Student: The target is the ubiquitin-like domain of ZK688.5, an uncharacterized protein from Caenorhabditis elegans.

Target sequence: IRVTLKTLDDREATVTIGLQDTIQSLIDLGRREMNIQSGFQRVIAGGRVLNSTQTVQAAGISDGQTVHLVDRGPSG

Starting antibody Fv: VH: QVQLVQSGAEMKKPGASVKVSCKASGYTFTDSVMHWVRQAPGQGLEWMGWIFIEYDITNYAQKFQDWVTMTRDTSINTAYMELRLRSDDTAVYYCARGLSEENGGNLADWGQGTLVTVSS VL: DIQMTQSPSFLSASVGDRVTITCRASQGVNDRLAWYQQKPGKAPKLLIYAASSLQRGVPSRFGGSGSGTEFTLTISSLQPEDFATYYCQQNHSTPPTFGPGTKVEIK

In silico complex, binder last:
């Protein structure tokens, strides 16, 4: 499926990911496609933080959906 | 104990905007997602969008994309929904809390609703 | 968007009856299906989440079942206070979507 990855600074990339791939794989793709060097990422879709070990299918991510990648939380 | 207290009823004309507030208490405001759902008189529930409070990330239903703005003020634990009104926007507007965890998509906590009446 | 339908749109039943309401999703939503009860003039109240899990404080006469695209809400013995409109909602995919509602009247 195709997924649009979006960061807090409004960078976007559309990537192709398999339904059986993990959310961690999606994070890794987003880091590569958008040249993100941070050590931690969270994935937000459907109004919730997704578990990085679940599959794309189990997380309820649909073809064409926007998924937010967030570097480590805002508190310092 | 979770409470969501909304601002009072409004009467507006088409072309005006309304800003409905939703003050939260009884939980950590930044750990949640606030949904806005409306209901026209005698009609069903219509999801308008959500705001992820901690990061100020919004997602609006396509129908509302150019008409609604959802914001929050974490210093006073309050979420806002502002809508540019058309004549068919008369409805009760609800805020509803969703949790940000994996099983959080269920709207267990709702505000009392805010009636917005649009009359020409 | 995932479209939700409900049947029947309206039903009338007697106290003590078993009532079944059906919800259908246009695509699979796994078990991420919720049921809400709404009484006139009140906010909706969550009854069932994850297709079959009973929300705390909800009477045990309410039960949910189903997965994928077809779901049911069952009231095993209808009570006078169960006069309300019932909505299903999928929360699997964005946007979350509600069914059109089923109004239940007590005869």
């Amino acid at each position: 499926i195709r997924v649009t990855l979006k960061t807090l600074d409004d960078r976007e990339a559309t990537v192709t990911i398999g339904l059986q791939d993990t959310i961690q794989s999606l994070i890794d793709l987003g880091r590569r496609e958008m040249n993100i060097q941070s050590g931690f990422q969270r994935v937000i879709a459907g109004g919730r933080v997704l578990n990085s070990t679940q599959t794309v299918q189990a997380a309820g991510i649909s073809d064409g959906q926007t998924v937010h990648l967030v570097d480590r939380g805002p508190s310092g | 104990q979770v409470q969501l207290v909304q601002s009072g009823a409004e009467m507006k004309k088409p072309g005006a905007s309304v800003k409905v507030s939703c003050k939260a208490s009884g939980y950590t405001f930044t750990d949640s997602v606030m949904h806005w759902v409306r209901q026209a008189p005698g009609q069903g529930l219509e999801w308008m969008g959500w705001i992820f409070i901690e990061y100020d990330i919004t997602n609006y239903a396509q129908k509302f994309q150019d008409w609604v703005t959802m914001t929050r003020d974490t210093s006073i634990n309050t979420a806002y929904m502002e809508l540019r009104l058309r004549s068919d926007d008369t409805a009760v507007y609800y805020c509803a809390r969703g949790l940000s965890e994996e099983n959080g998509g269920n709207l267990a906590d709702w505000g009392q609703g805010t009636l917005v009446t649009v009359s020409s | 968007d995932i479209q939700m339908t409900q049947s029947p749109s309206f039903l009338s039943a007697s106290v003590g009856d078993r009532v079944t309401i059906t919800c259908r999703a246009s695509q699979g939503v796994n078990d991420r299906l919720a049921w809400y009860q709404q009484k006139p003039g009140k906010a909706p109240k969550l009854l069932i989440y994850a297709a079959s899990s009973l929300q705390r404080g909800v009477p045990s006469r309410f039960g949910g079942s189903g997965s994928g695209t077809e779901f049911t809400l069952t009231i095993s013995s209808l009570q006078p206070e169960d006069f309300a409109t019932y909505y299903c909602q999928q929360n699997h995919s964005t946007p979350p979507t509600f069914g059109p509602g089923t109004k239940v009247e007590i005869k």

Tutor: All structures and binding changes here are computer predictions, not measurements.

Student: Numbering each chain sequentially, VL Arg32 sits near the target's like-charged Arg48. What happens to affinity with histidine in its place?

Tutor: Predicted affinity falls. The mutant has no reliable pose, so the cause is unclear, but removing the apparent charge clash is not enough.

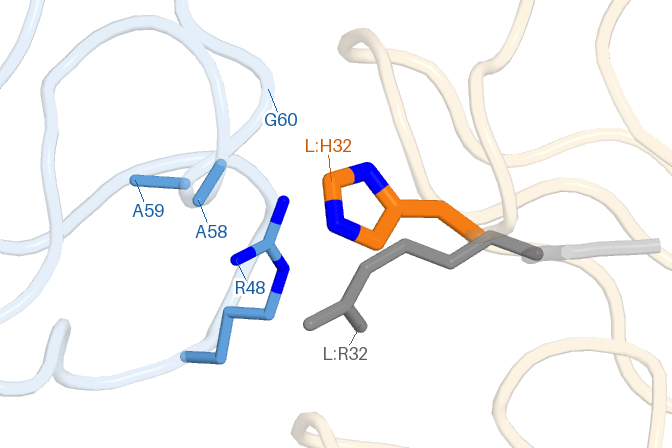
Histidine (orange) replaces VL Arg32 (gray) near the target's Arg48 and Ala58 to Gly60 (blue). Throughout, dashed lines are the polar contacts of just the one model drawn; the text follows the consensus of the predictions, so the two can differ.

Student: VH Glu54 grazes the target's Pro74, and VH Glu102 hydrogen-bonds through its backbone to Arg48. What is the net effect of aspartate in place of both?

Tutor: A predicted loss in binding, with no dependable structure. Shorter acids may lack reach, though either mutation could be responsible.

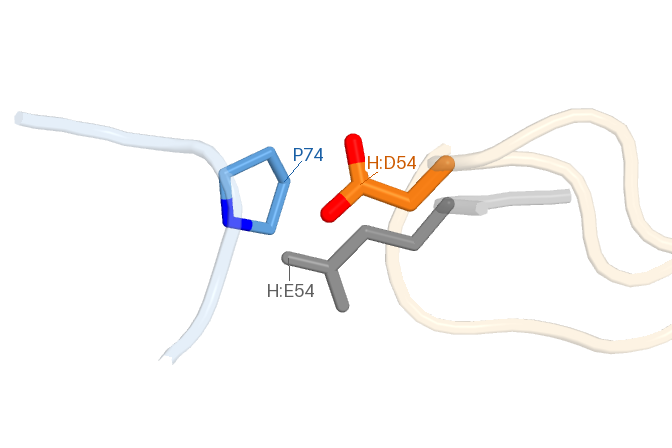
Aspartate replaces VH Glu54 near the target's Pro74, overlaid on the parent's pose.

Student: VH Ile57 rests against the target's Leu8 and His68, and VL Ser93 hydrogen-bonds to its Ser62. Would leucine in place of Ile57, with lysine in place of Ser93, make the binder stickier?

Tutor: No, it is expected to be less sticky. The pose is uncertain, and the two effects cannot be separated.

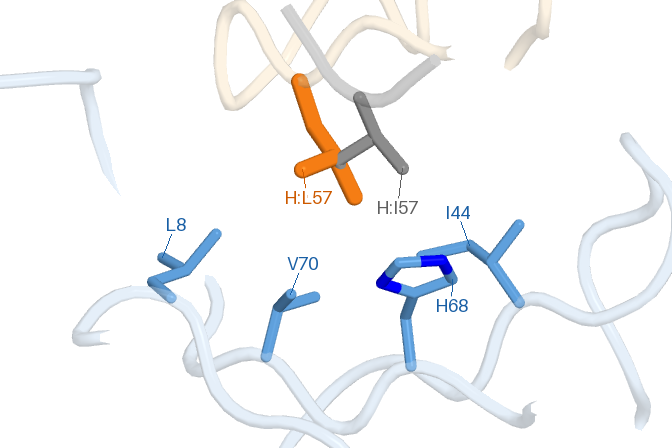
Leucine replaces VH Ile57 near the target's Leu8, Ile44, His68 and Val70.

Student: VH Phe52 covers the target's Ile44, Gly47, Arg48 and Val49. Does valine there, with aspartate in place of VL Ser93, make a better binder?

Tutor: No, a worse one is predicted, again without a trustworthy pose. Losing the ring could cost hydrophobic contact, but the aspartate may matter too.

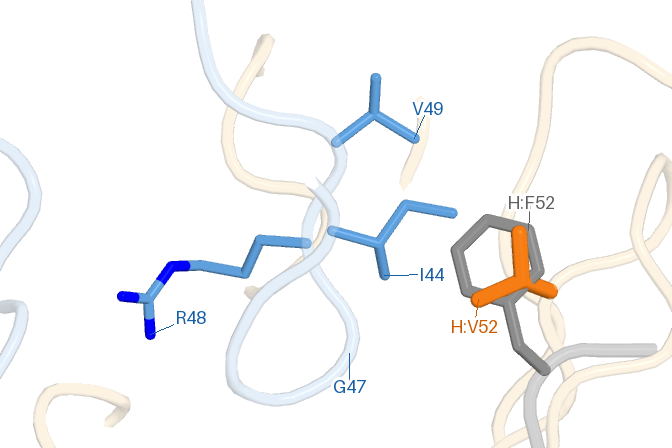
Valine replaces VH Phe52 near the target's Ile44 and Gly47 to Val49.

Student: VH Ser100 makes a backbone-to-backbone hydrogen bond with the target's Val49. Does valine in place of Ser100 disrupt association?

Tutor: No, modelled association is promoted, and this becomes the parent sequence. The bond persists, while the target's Arg48 gains a salt bridge with VH Glu102 and a hydrogen bond to the backbone of VL His92. Beta-branched valine may steady CDR-H3 in an extended shape.

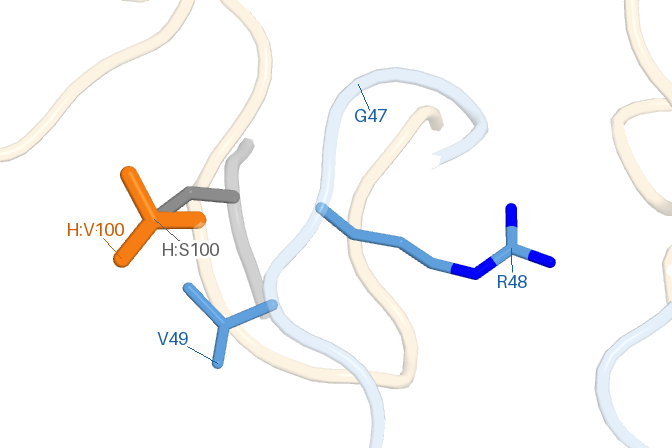
Valine replaces VH Ser100 beside the target's Gly47, Arg48 and Val49.

Student: VH Leu99 only brushes the target's Gly47. What happens to affinity with glycine in its place?

Tutor: Predicted affinity falls sharply, and no convincing pose emerges. So light a contact hardly explains that; perhaps leucine supports a loop that glycine leaves floppy.

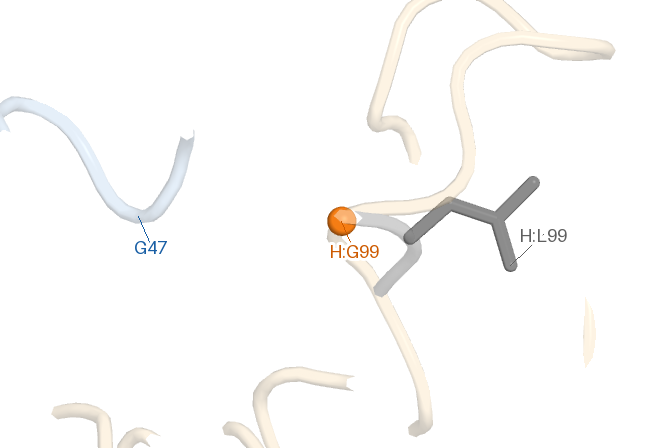
Glycine replaces VH Leu99 near the target's Gly47, overlaid on the parent's pose.

Student: VH Glu101 lies at the fringe of the target's Arg48 and Val49. What is the net effect of histidine in its place?

Tutor: A computed gain in binding, so histidine joins the parent sequence. It stays just as peripheral, and the contacts do not explain the gain.

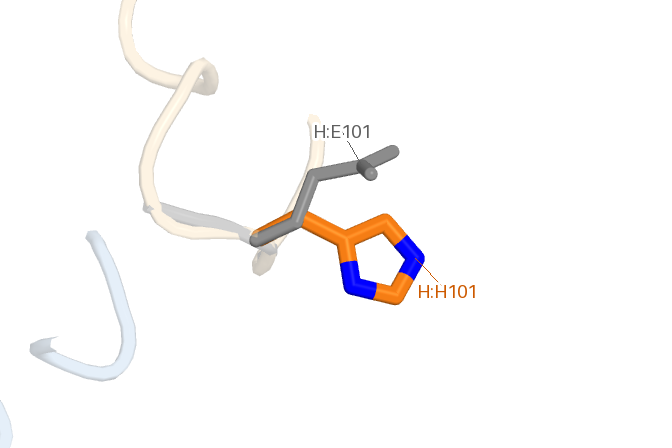
Histidine replaces VH Glu101, with no target residue close enough to draw.

Student: VL His92 touches the target's Gly60 besides bonding to Arg48, and VL Thr94 skims its Gly46 and Gln65. Would phenylalanine in place of His92, with asparagine in place of Thr94, be stickier?

Tutor: Yes, it is predicted to be stickier, and both enter the parent sequence. Phe92 keeps those contacts and adds Ala58, while Asn94 settles against Gly46. A closer CDR-L3 fit may outweigh the packing lost by VH Phe52 and VL Arg32 on the target's Arg48, and by VH Glu102 on its Leu50.

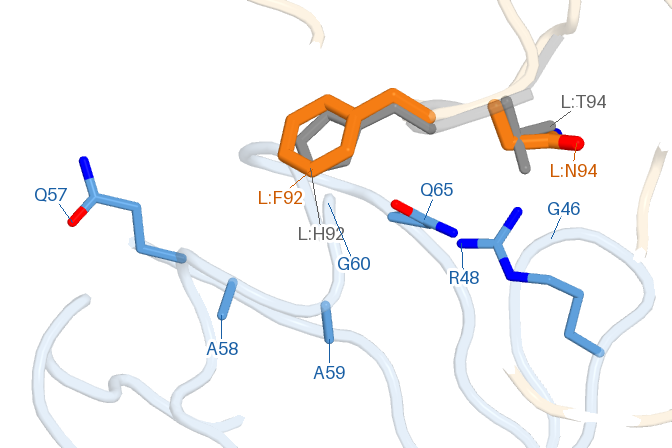
Phenylalanine and asparagine replace VL His92 and Thr94 near the target's Gly46, Arg48, Ala58, Gly60 and Gln65.

Student: VL Ser93 now hydrogen-bonds to the backbone of the target's Gly60. Does asparagine in its place make a better binder?

Tutor: No, it is about the same in the predictions, so serine stays. Asparagine makes the same bond, suggesting that either small, neutral polar residue serves.

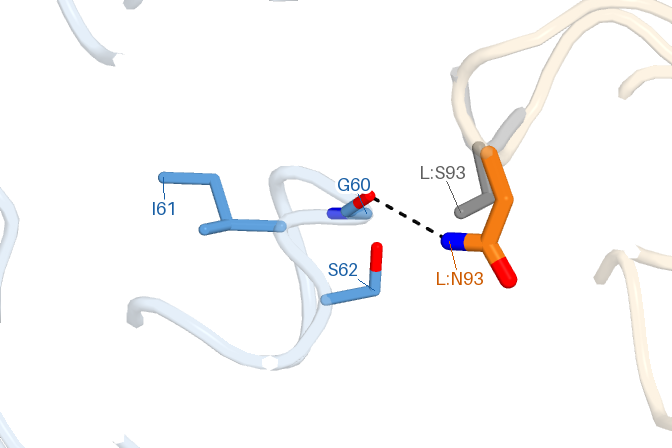
Asparagine replaces VL Ser93 beside the target's Gly60, Ile61 and Ser62.

Student: VH Tyr55 nestles among the target's Leu8, Arg42, Ile44, Val70 and Arg72, hydrogen-bonding to Arg42 and the Arg72 backbone. Does glutamine in its place disrupt association?

Tutor: Yes, severely in the model, leaving no reliable pose. Glutamine can hydrogen-bond, but probably cannot replace a broad ring on this hydrophobic patch.

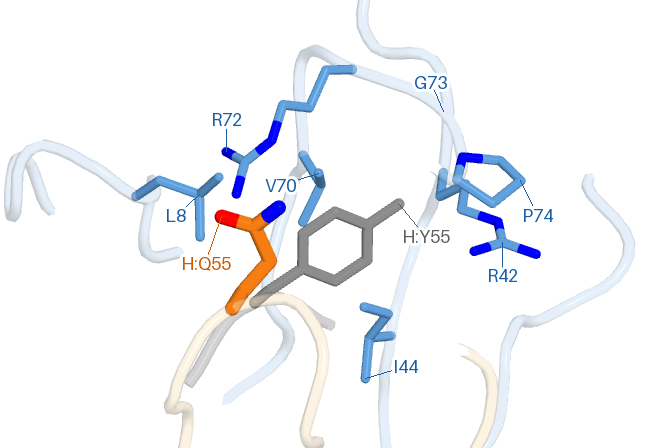
Glutamine replaces VH Tyr55 near the target's Leu8, Arg42, Ile44, Val70 and Arg72, overlaid on the parent's pose.

Student: VL Arg32 still neighbors the target's Arg48. What happens to affinity with tyrosine in its place?

Tutor: Computed affinity drops steeply, although tyrosine lies against Arg48. As with histidine, a ring may fit less well than a flexible arginine.

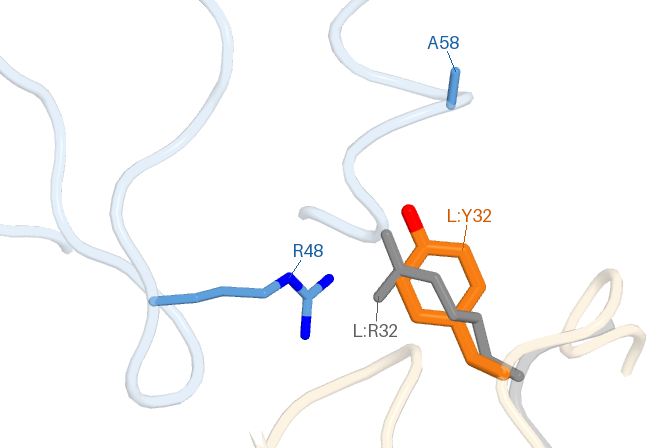
Tyrosine replaces VL Arg32 near the target's Arg48 and Ala58.

Student: What is the net effect of methionine in place of VH Ile57, which contacts the target's Leu8 and His68?

Tutor: A large predicted loss. Methionine keeps His68 but trades Leu8 for Ile44. Isoleucine's compact, beta-branched shape may matter, which would also fit the earlier mutant containing leucine.

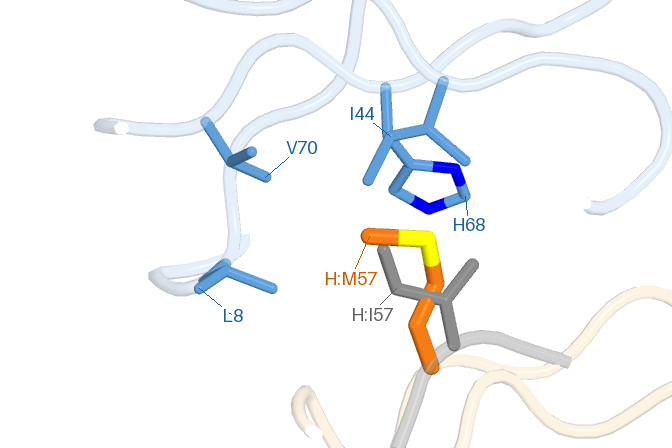
Methionine replaces VH Ile57 near the target's Leu8, Ile44, His68 and Val70.

Student: VH Phe52 now lies over the target's Ile44, Gly47 and Val49. Would tyrosine in its place be stickier?

Tutor: No, the model makes it less sticky. Tyrosine gains a hydrogen bond to Arg42 but loses Gly47, so the hydroxyl may pull the ring from its best seat.

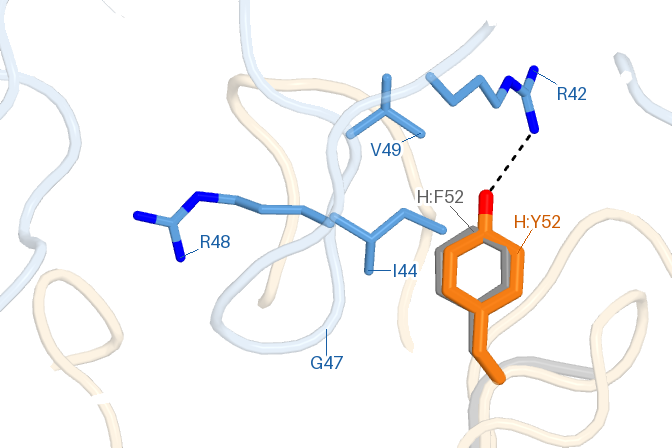
Tyrosine replaces VH Phe52 near the target's Arg42, Ile44 and Gly47 to Val49.

Student: VH Trp50 lies against the target's Gly46 and Gly47, and VH Val100 pairs with its Val49 backbone. Does serine in place of Trp50, with methionine in place of Val100, make a better binder?

Tutor: No, a much worse one is predicted. Serine scarcely reaches Gly47, and methionine loses the backbone bond. VH Val33 also leaves Gly47, VH Phe52 trades Val49 for Arg48, and VL Ser93 loses its bond to Gly60. Either mutation could be unsettling the interface.

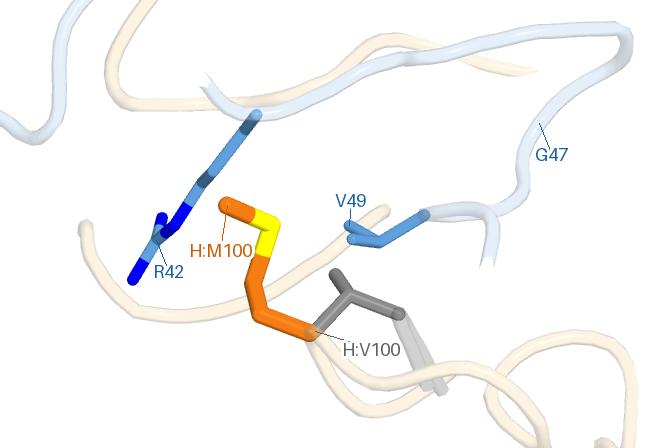
Methionine replaces VH Val100 near the target's Arg42, Gly47 and Val49.

Student: Does tryptophan in place of VL Arg32, next to the target's Arg48, disrupt association?

Tutor: Yes, predicted association is badly disrupted. Tryptophan leans on Arg48 and VH Glu54 gains a salt bridge to the target's Arg42, while VH Glu102 loses packing on its Asn51. The contacts do not clearly explain so large a loss, but every ring tried here fares worse than arginine.

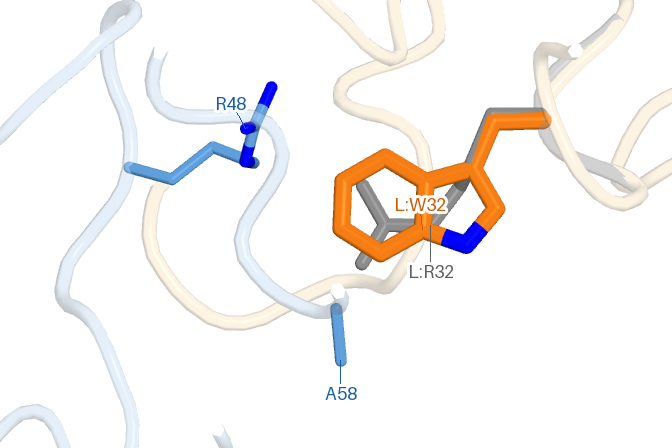
Tryptophan replaces VL Arg32 near the target's Arg48 and Ala58.

Student: What happens to affinity with valine alone in place of VH Phe52, over the target's Ile44, Gly47 and Val49?

Tutor: Modelled affinity falls a long way. Valine keeps Ile44 and Gly47 but misses Val49. Taken with tyrosine, this suggests a need to cover the whole patch.

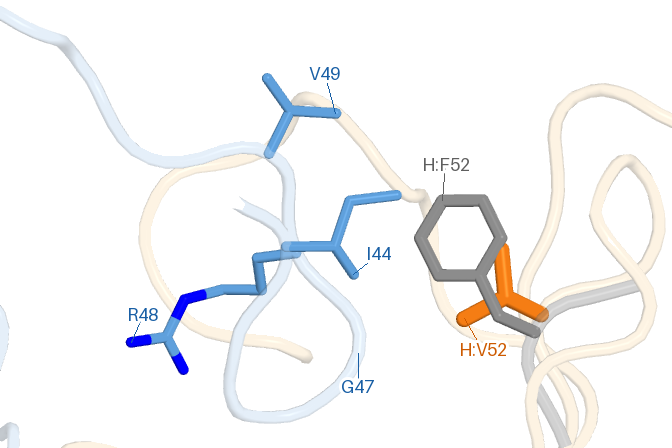
Valine replaces VH Phe52 beside the target's Ile44, Gly47, Arg48 and Val49.

Student: VL Asn94 sits against the target's Gly46. What is the net effect of restoring threonine?

Tutor: A predicted loss in binding. Threonine only skims Gly46 and Gln65, and VL Ser93 loses its bond to Gly60, though VH Phe52 regains Arg48. Asparagine thus appears to contribute in its own right, perhaps by seating CDR-L3.

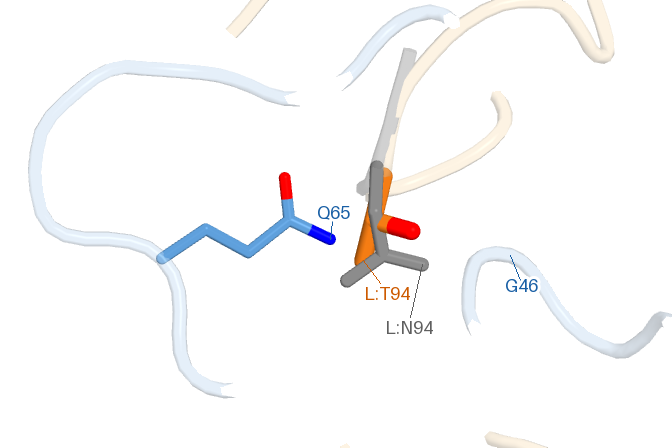
Threonine replaces VL Asn94 near the target's Gly46 and Gln65.

Student: Which design is best overall?

Tutor: The one with VH Val100 and His101 and VL Phe92 and Asn94. It is predicted to bind far better than the start, with moderate confidence in its interface.

Final sequence: VH: QVQLVQSGAEMKKPGASVKVSCKASGYTFTDSVMHWVRQAPGQGLEWMGWIFIEYDITNYAQKFQDWVTMTRDTSINTAYMELRLRSDDTAVYYCARGLVHENGGNLADWGQGTLVTVSS VL: DIQMTQSPSFLSASVGDRVTITCRASQGVNDRLAWYQQKPGKAPKLLIYAASSLQRGVPSRFGGSGSGTEFTLTISSLQPEDFATYYCQQNFSNPPTFGPGTKVEIK

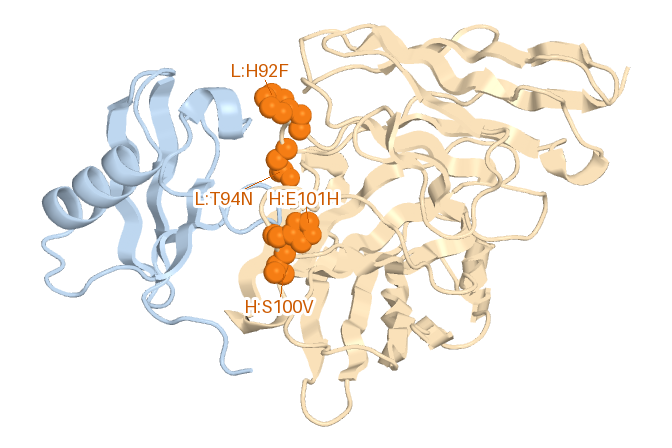
The final complex shows the target in pale blue, the binder in pale orange and the mutated side chains as orange spheres.

Student: What does this target want from a binder?

Tutor: The predictions favor covering its hydrophobic patch of Leu8, Ile44, Val49 and Val70 with phenylalanine at VH 52, a hydrogen-bonding tyrosine at VH 55 and a beta-branched isoleucine at VH 57. Its Gly46 and Gly47 take a broad ring from VH Trp50, though that residue is never tested alone. In CDR-H3, they favor Leu99, His101 and a valine at 100 whose backbone pairs with the target's Val49. In VL, they favor asparagine at 94, alongside Phe92, and a small, neutral polar residue at 93.

They disfavor shrinking the VH aromatics, tyrosine at VH 52, methionine at VH 57, glycine at VH 99, and rings in place of VL Arg32, however unwelcome its charge looks beside the target's Arg48.